# Side-chain swaps in a minibinder against a Brevibacterium HK97-gp10 family protein

Target, an HK97-gp10 family putative phage morphogenesis protein: MDGIQEWKNLGLDISRAGQRAHDKAAQAIGKTAADITADAKTYVPVDTGNLRASIGYDTYNQGDEMFAEIGPTANYGQHVELGTSRMAPQPYMAPAFNRRVTGFEQAMSKLAGEAIFPD

Starting minibinder, 67 residues: QFRKKDGEKPVEVENDELVDKMIEEFIELVKEYFKENDDPEIIKKLIEAIPDVIDALSKFKLKYYQQ

Predicted starting complex, target first:
């Protein structure tokens, strides 16, 4: 039995692995961005309803790279996160990002194998 | 796009460390496959796929802005 036939019998498909990696990474980054958004909304102080409502994420391409950018659109979001001379910091983005980044890194580091096997 | 803020440096996942981890995981996958299968043609094709897969994965970046 030749190796190509055994490879196909094991469900191995290398020819499209790059495209499957891209598709799976797009799903992983989207899920992570949504999870960070949800966590940030639970961490942000309750008296900042407009800030909470403005937390979201955007995905976009720039050159050959894809980004997921997460955060509020309200201008005072940095002042809540980092504090001012008159207000103590109340972080919401940093803890949400830090909580989810490890899972994102783990998912991305394992996608090479998942891309080889068709779903 | 209103998420971006002028003059701020983003917080993002370190791309070089992530790529290194991806390479390590992919090599371990090949080693595990080799334990059960020793067909050199299949192993060659797995090794040849590594650069294309890693290149595709290295182009995804997660970030947010703070100072």
């Amino acid at each position: 039995m030749d190796g190509i036939q055994e490879w196909k019998n094991l469900g191995l498909d290398i020819s499209r692995a790059g495209q499957r990696a891209h598709d799976k990474a797009a799903q992983a980054i989207g899920k992570t961005a949504a999870d960070i958004t949800a966590d940030a909304k639970t961490y942000v102080p309750v008296d900042t309803g407009n800030l909470r409502a403005s937390i979201g994420y955007d995905t976009y391409n720039q050159g050959d790279e894809m980004f997921a950018e997460i955060g509020p659109t309200a201008n005072y979001g940095q002042h809540v996160e980092l504090g001012t001379s008159r207000m103590a910091p109340q972080p919401y983005m940093a803890p949400a990002f830090n909580r989810r980044v490890t899972g994102f890194e783990q998912a991305m580091s394992k996608l090479a194998g998942e891309a080889i096997f068709p779903d | 796009q209103f998420r971006k803020k002028d003059g701020e440096k983003p917080v993002e996942v370190e791309n070089d460390e992530l790529v290194d981890k991806m390479i390590e995981e992919f090599i371990e996958l090949v080693k595990e496959y080799f334990k059960e299968n020793d067909d050199p043609e299949i192993i060659k094709k797995l090794i040849e796929a590594i650069p294309d897969v890693i290149d595709a994965l290295s182009k995804f970046k997660l970030k947010y802005y703070q100072q």

In the starting model, the binder's second strand paired with target strand residues M66, A68 and I70 through backbone hydrogen bonds. Binder F60, L62 and Y64 reached into a largely hydrophobic surface among the target's helices. The binder's two helices lay against the target helix bearing M108, A112 and I116, and also reached target W7, L10 and I14.

All structures and outcomes here reflect a prediction of the interface, and none was measured in a lab. Each step applied swaps to the template, the best design up to that point.

## Step 1: K4R+K61L

The predicted effect of K4R+K61L was unfavorable for binding. Binder K61, in the second strand, had lain against target F67 and formed a salt bridge with target E65, which leucine cannot make. Loop residue K4 had only grazed target E69. The lost charge was a plausible cause, but the variant could not be placed reliably. The template stayed.

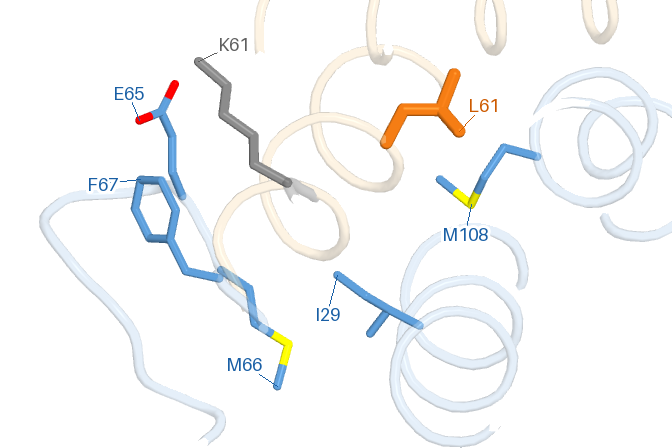
K61L overlaid on the earlier pose, with the old side chain gray, the new one orange and target residues including E65, M66 and F67 blue. Each close-up shows one of several predicted models, with close polar atoms joined by dashes; the discussion ignores those that don't recur across predictions.

## Step 2: R3A+K59Y

R3A+K59Y gave a looser predicted binder than the template and was dropped. Binder loop residue R3 had formed a salt bridge with target D58, and binder K59, ending the second helix, another with target D64. Losing either could have mattered, though the variant's position was too uncertain to show new contacts.

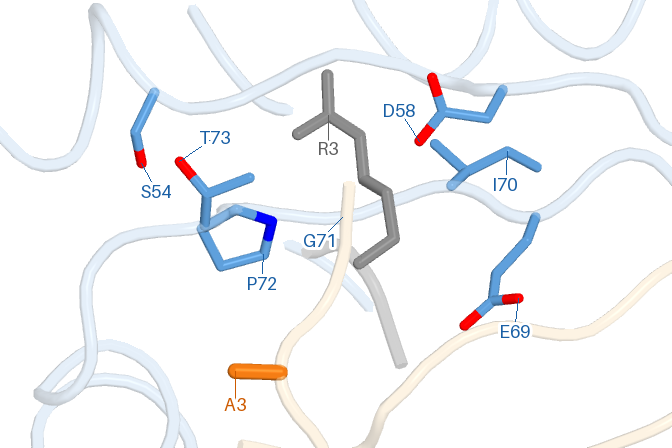
R3A overlaid on the earlier pose, near target D58, E69, G71 and T73.

## Step 3: F26Q+L46M

The F26Q+L46M variant was predicted to bind far more strongly and became the template. In the binder's first helix, Q26 kept the phenylalanine's contacts with target A112 and I116. In the second, L46 had touched target I14, whereas M46 met target F117 and P118. Binder V30, Y33 and I50 also gained contacts along target I116 to P118, while binder I42 left target W7. A closer fit around the target's hydrophobic C-terminal end, perhaps helped by flexible methionine, may explain the gain, but neither swap was tested alone.

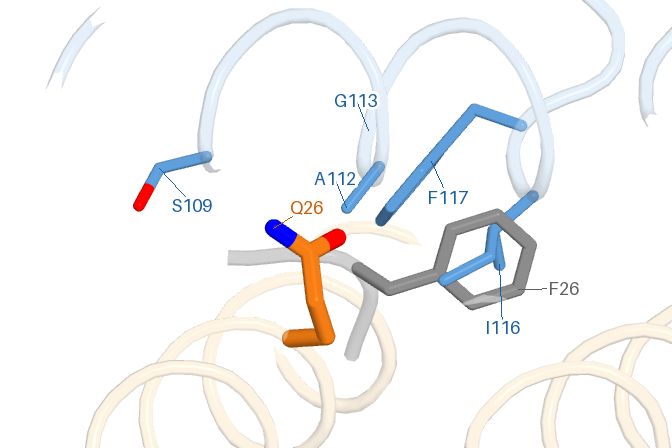
F26Q beside target S109, A112, G113, I116 and F117.

## Step 4: P10L+S58L

The computed affinity of P10L+S58L came out ahead, and both swaps were carried forward. In the binder's first strand, L10 brushed target E69, where proline had made no lasting contact. Binder position 58, in the second helix, stayed clear of the target. Elsewhere, binder V13, M22 and E25 gained contacts with target E105, A112 and S109, respectively. The benefit may have been indirect, since leucine generally suits strands better than proline and helices better than serine.

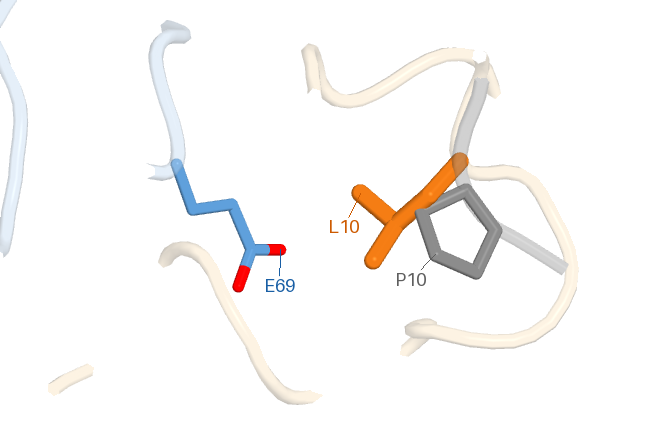
P10L beside target E69.

## Step 5: R3F+L62E

The model suggested that R3F+L62E left affinity far lower than before. Binder R3 no longer had a stable contact in the template, but binder L62 filled a pocket of target I29, T32, I36, I70, F97 and F104. Burying a charged glutamate there was the likelier problem. No dependable pose emerged, and the pair was discarded.

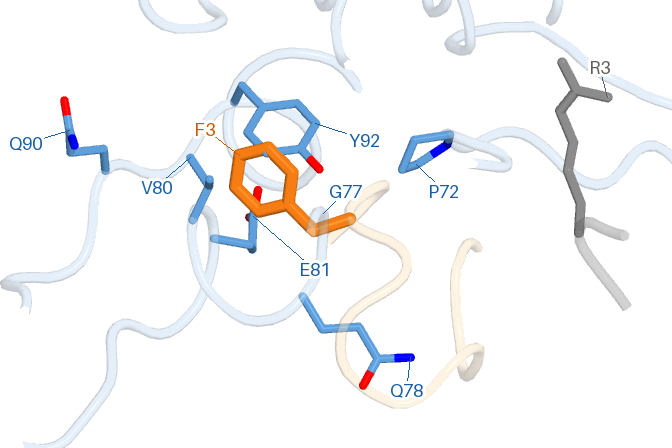
R3F overlaid on the earlier pose, near target P72, Q78, E81 and Y92.

## Step 6: F2Q+I50L

F2Q+I50L was predicted to be strongly unfavorable for binding and was not kept. Binder loop position 2 made no consistent contact in either form. In the second helix, L50 rested against target I116, which isoleucine had only skimmed, and binder I42 lost target L10. These small changes did not explain so large a drop.

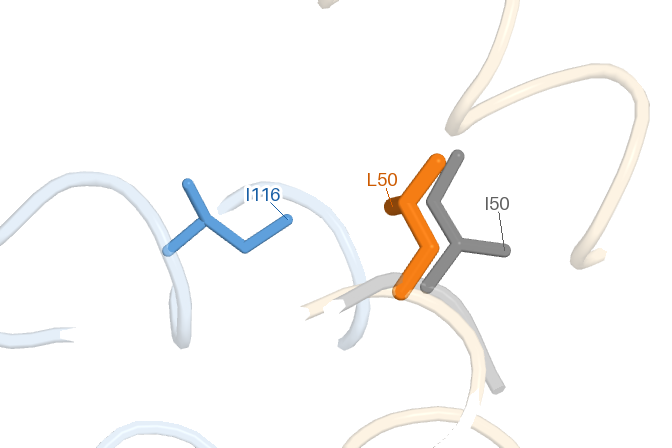
I50L beside target I116.

## Step 7: F2L+L29A

F2L+L29A produced a tighter predicted binder, which became the template. Binder position 2 remained away from the interface. In the first helix, L29 had touched target G113 and F117, while A29 touched target G113 and I116. Binder E25 gained a salt bridge with target K110 and binder E32 reached target F117, although the second helix lost target A17 and A21. The smaller alanine may have let the first helix settle closer, but a contribution from F2L could not be excluded.

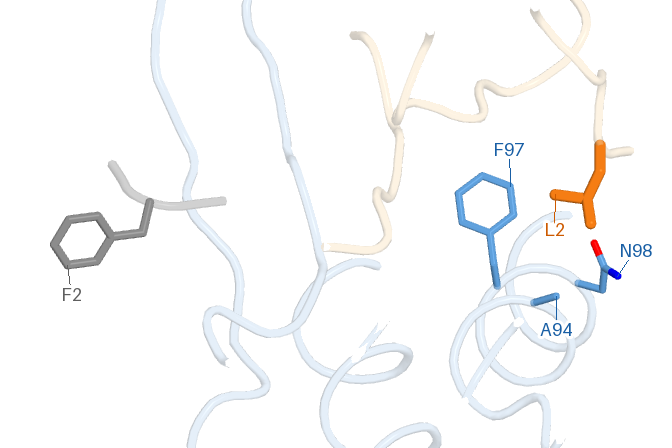
F2L near target A94, F97 and N98, with the old binder overlaid on the new pose.

## Step 8: I43A+F60V

The I43A+F60V variant was expected to bind less strongly, so the template stood. Binder position 43, in the second helix, had no regular partner before or after. Binder F60, in the second strand, had spanned target H22, A25, A26, I29, M66 and M108. Valine lost target A26, M66 and M108, suggesting an underfilled pocket that new second-helix contacts with target A17, G18 and A21 did not make up for.

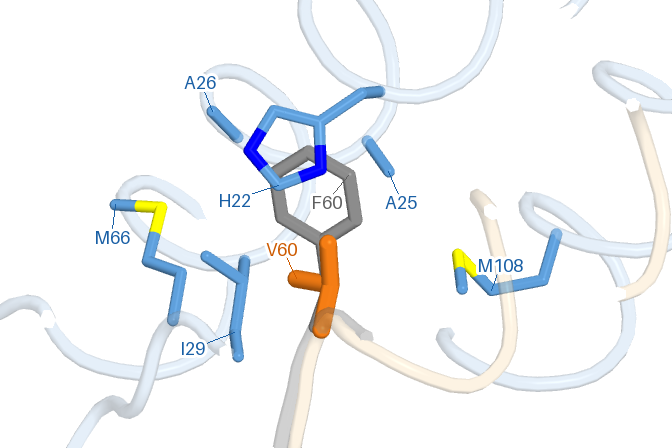
F60V among target H22, A25, A26, I29, M66 and M108.

## Step 9: V13G+F60V

Set against the template, the modelled affinity of V13G+F60V came out far behind. Binder loop residue V13 had nestled against target F97, V101, F104 and E105, and glycine held none of them. Binder V60 retained only target A25 and I29, and the pose shifted. F60V had cost less when paired with I43A, which pointed to an added penalty from losing V13. Neither swap was kept.

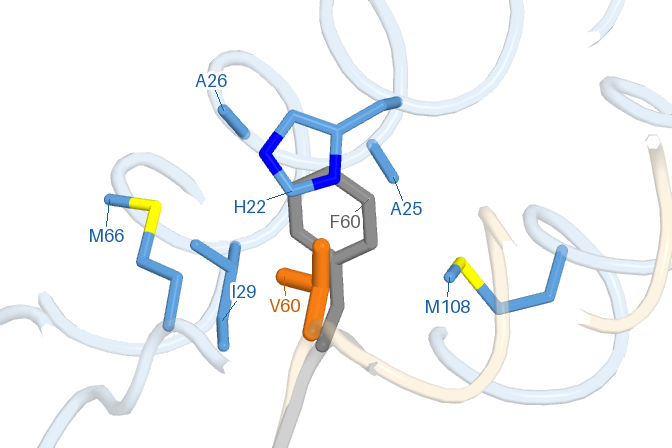
F60V with target A25, I29, M66 and M108 nearby.

## Step 10: E32Y+F60E

According to the model, E32Y+F60E left affinity much lower, and it was set aside. Binder E32, in the first helix, had touched target F117, but the variant lacked a trustworthy pose for comparison. Placing a carboxylate in the mostly nonpolar pocket occupied by binder F60 seemed the greater liability.

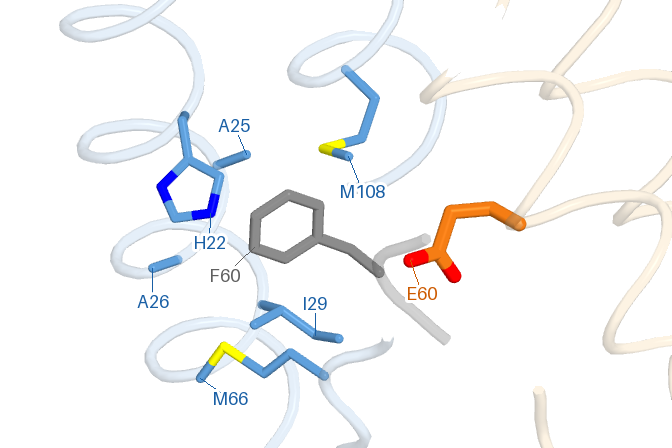
F60E overlaid on the earlier pose, among target A25, I29, M66 and M108.

## Step 11: K5Q+K35E

The computed effect of K5Q+K35E was about neutral for binding, and the template was retained. Neither binder position, 5 in a loop or 35 in the first helix, engaged the target before or after. That probably explained why the charge changes were tolerated.

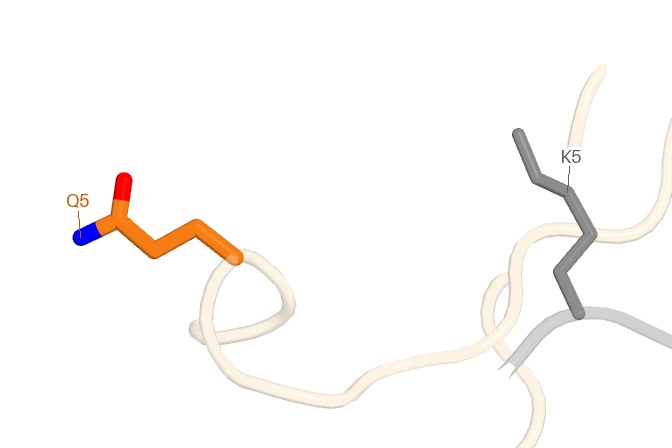
K5Q with the old binder overlaid on the new pose and no target residue close enough to draw.

## Step 12: V11E+F60Q

V11E+F60Q yielded a far looser predicted binder and was dropped. Binder V11, in the first strand, had lightly touched target F97, so the swaps put a charge near that ring and a polar amide in place of binder F60. Both could have been costly on nonpolar surfaces, though the new arrangement remained uncertain.

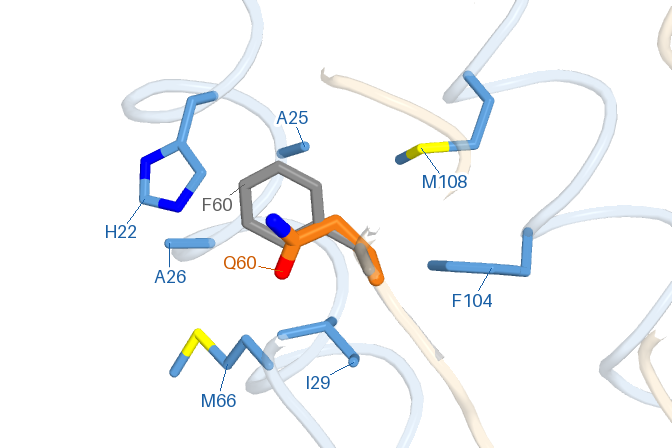
F60Q among target H22, I29, M66, F104 and M108.

## Step 13: K45E+K59L

The K45E+K59L variant bound much less strongly in the prediction and was not adopted. Both swaps lay in the binder's second helix. L59 kept the backbone hydrogen bond with target M66 and still touched target D64 and E65, but the salt bridge to D64 was gone. Binder position 45 went from grazing target G11 to resting on target W7, and binder E25 lost its bridge to target K110. Weaker charge pairing was a reasonable explanation.

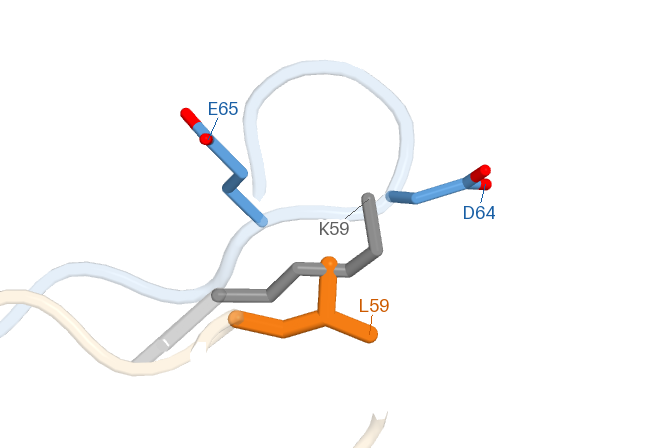
K59L beside target D64 and E65.

## Step 14: V13G+A29K

The predicted affinity of V13G+A29K fell far behind that of the template, which stayed. Binder G13 again gave up the patch around target V101 and F104. Binder K29 touched target F117 instead of G113 and I116, the pose moved, and the first helix lost contacts with target S109, K110 and A112. The long lysine may have displaced that helix, although the earlier V13G variant had also shifted without it.

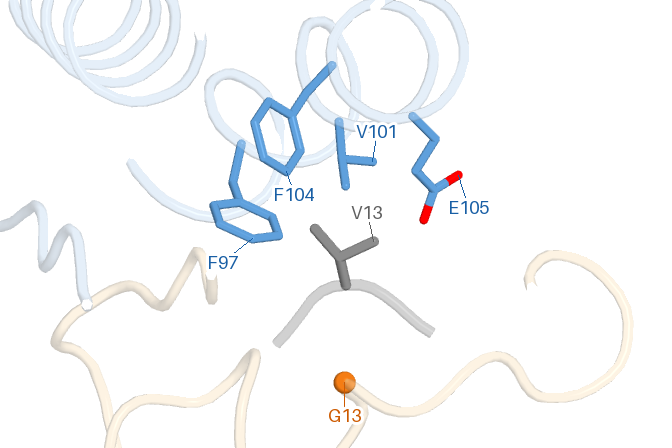
V13G beside target F97, V101, F104 and E105.

## Step 15: K21I+V30A

The model indicated that K21I+V30A left affinity far lower, and neither swap was retained. In the binder's first helix, K21 and V30 had made only glancing contact with target S109 and I116. Their replacements met target E105 and F117, respectively. Meanwhile binder V13, M22 and E25 lost target F104, A112 and K110, respectively, so the new contacts may have come at the expense of more useful ones.

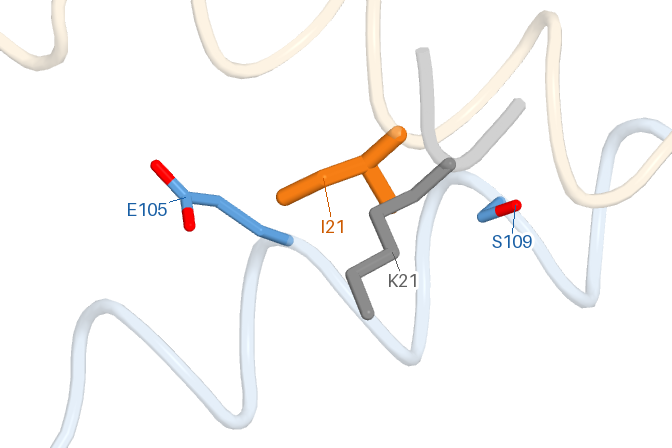
K21I beside target E105 and S109.

## Step 16: K21E+Y65F

K21E+Y65F was computed to be highly unfavorable for binding and was discarded. In the binder's second strand, F65 kept the backbone hydrogen bond to target I70 and added contacts with target P72, Q78, E81 and M93. Binder E21 found no stable partner, and its helix lost contacts with target S109, K110 and A112. Repulsion from target E105 was possible, but would not explain the K21I result. Loss of the lysine itself would fit both.

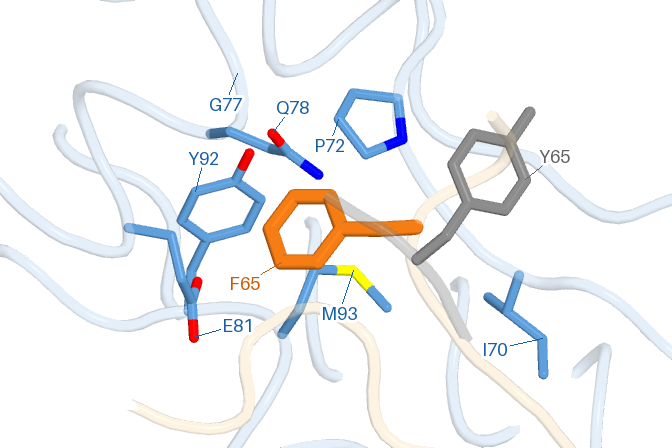
Y65F among target I70, P72, Q78, E81 and M93.

## Step 17: L10N+Q67L

L10N+Q67L made a much looser binder in the model, leaving the template unchanged. Binder L10 by then lay against target E69, a contact that asparagine lost. The binder's C-terminal residue went from brushing target Q78 to leaning on target P72, while binder E32 and K59 lost target F117 and E65, respectively. Asparagine may have suited the first strand poorly, but the contacts did not clearly account for the size of the drop.

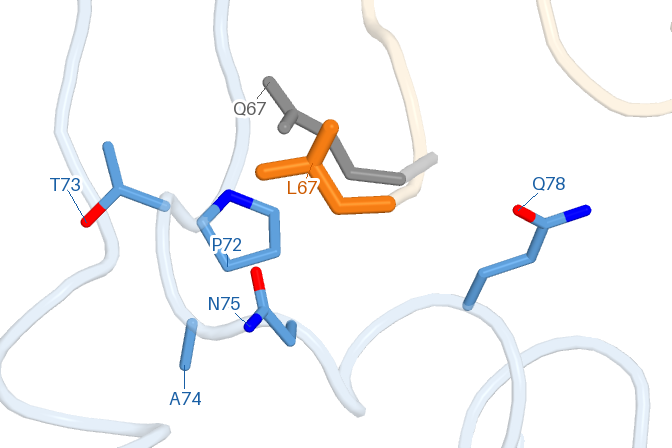
Q67L near target P72, T73 and Q78.

## Step 18: K59Y+Q67K

The K59Y+Q67K variant was predicted to bind far less strongly and was not carried forward. Binder Q67 had scarcely reached target Q78, whereas binder K59 had paired with the charge of target D64. No reliable pose was found, but losing that salt bridge was a cause consistent with every swap tried at position 59.

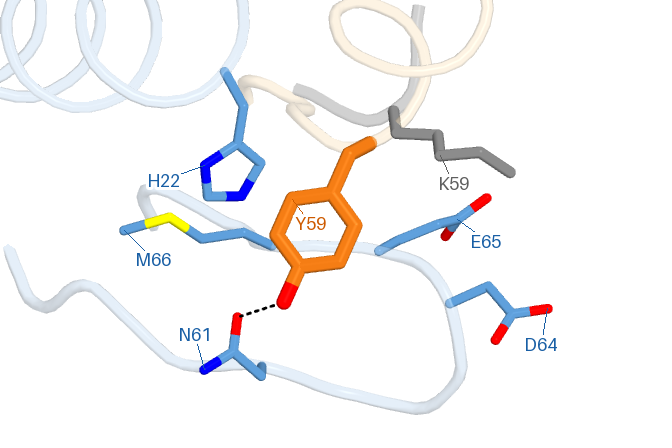
K59Y near target H22, N61, D64, E65 and M66.

## The best design

The best design came from step 7 and carried F2L+P10L+F26Q+L29A+L46M+S58L. It was predicted to bind far better than the start, and its interface was modelled with confidence.

Final sequence: QLRKKDGEKLVEVENDELVDKMIEEQIEAVKEYFKENDDPEIIKKMIEAIPDVIDALLKFKLKYYQQ

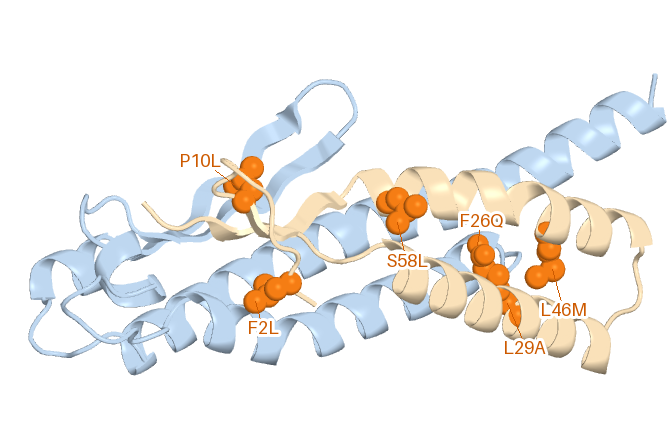
The whole final complex, with the target pale blue, the binder pale orange and side chains that differ from the start as orange spheres.

## What this target wanted from a binder

The predictions favored a binder strand paired with target M66, A68 and I70, presenting large hydrophobic side chains at F60, L62 and Y64, with binder V13 covering the patch around target F104. They also favored lysines at binder positions 59 and 61, opposite target D64 and E65.

Along the target's C-terminal helix and tail, the favored binder had E25 paired with target K110, Q26 hydrogen-bonded to the backbone of target A112, a small A29, and a flexible, nonpolar M46 against target I116 to P118.

Because swaps came in pairs, these individual preferences remained inferences. The predictions argued against a small or polar residue at binder position 60, a charge at 62, glycine at 13, and replacing the lysines at 59, 61 and possibly 21. They also disfavored variants that gained contacts elsewhere while loosening the first helix from target S109, K110 and A112.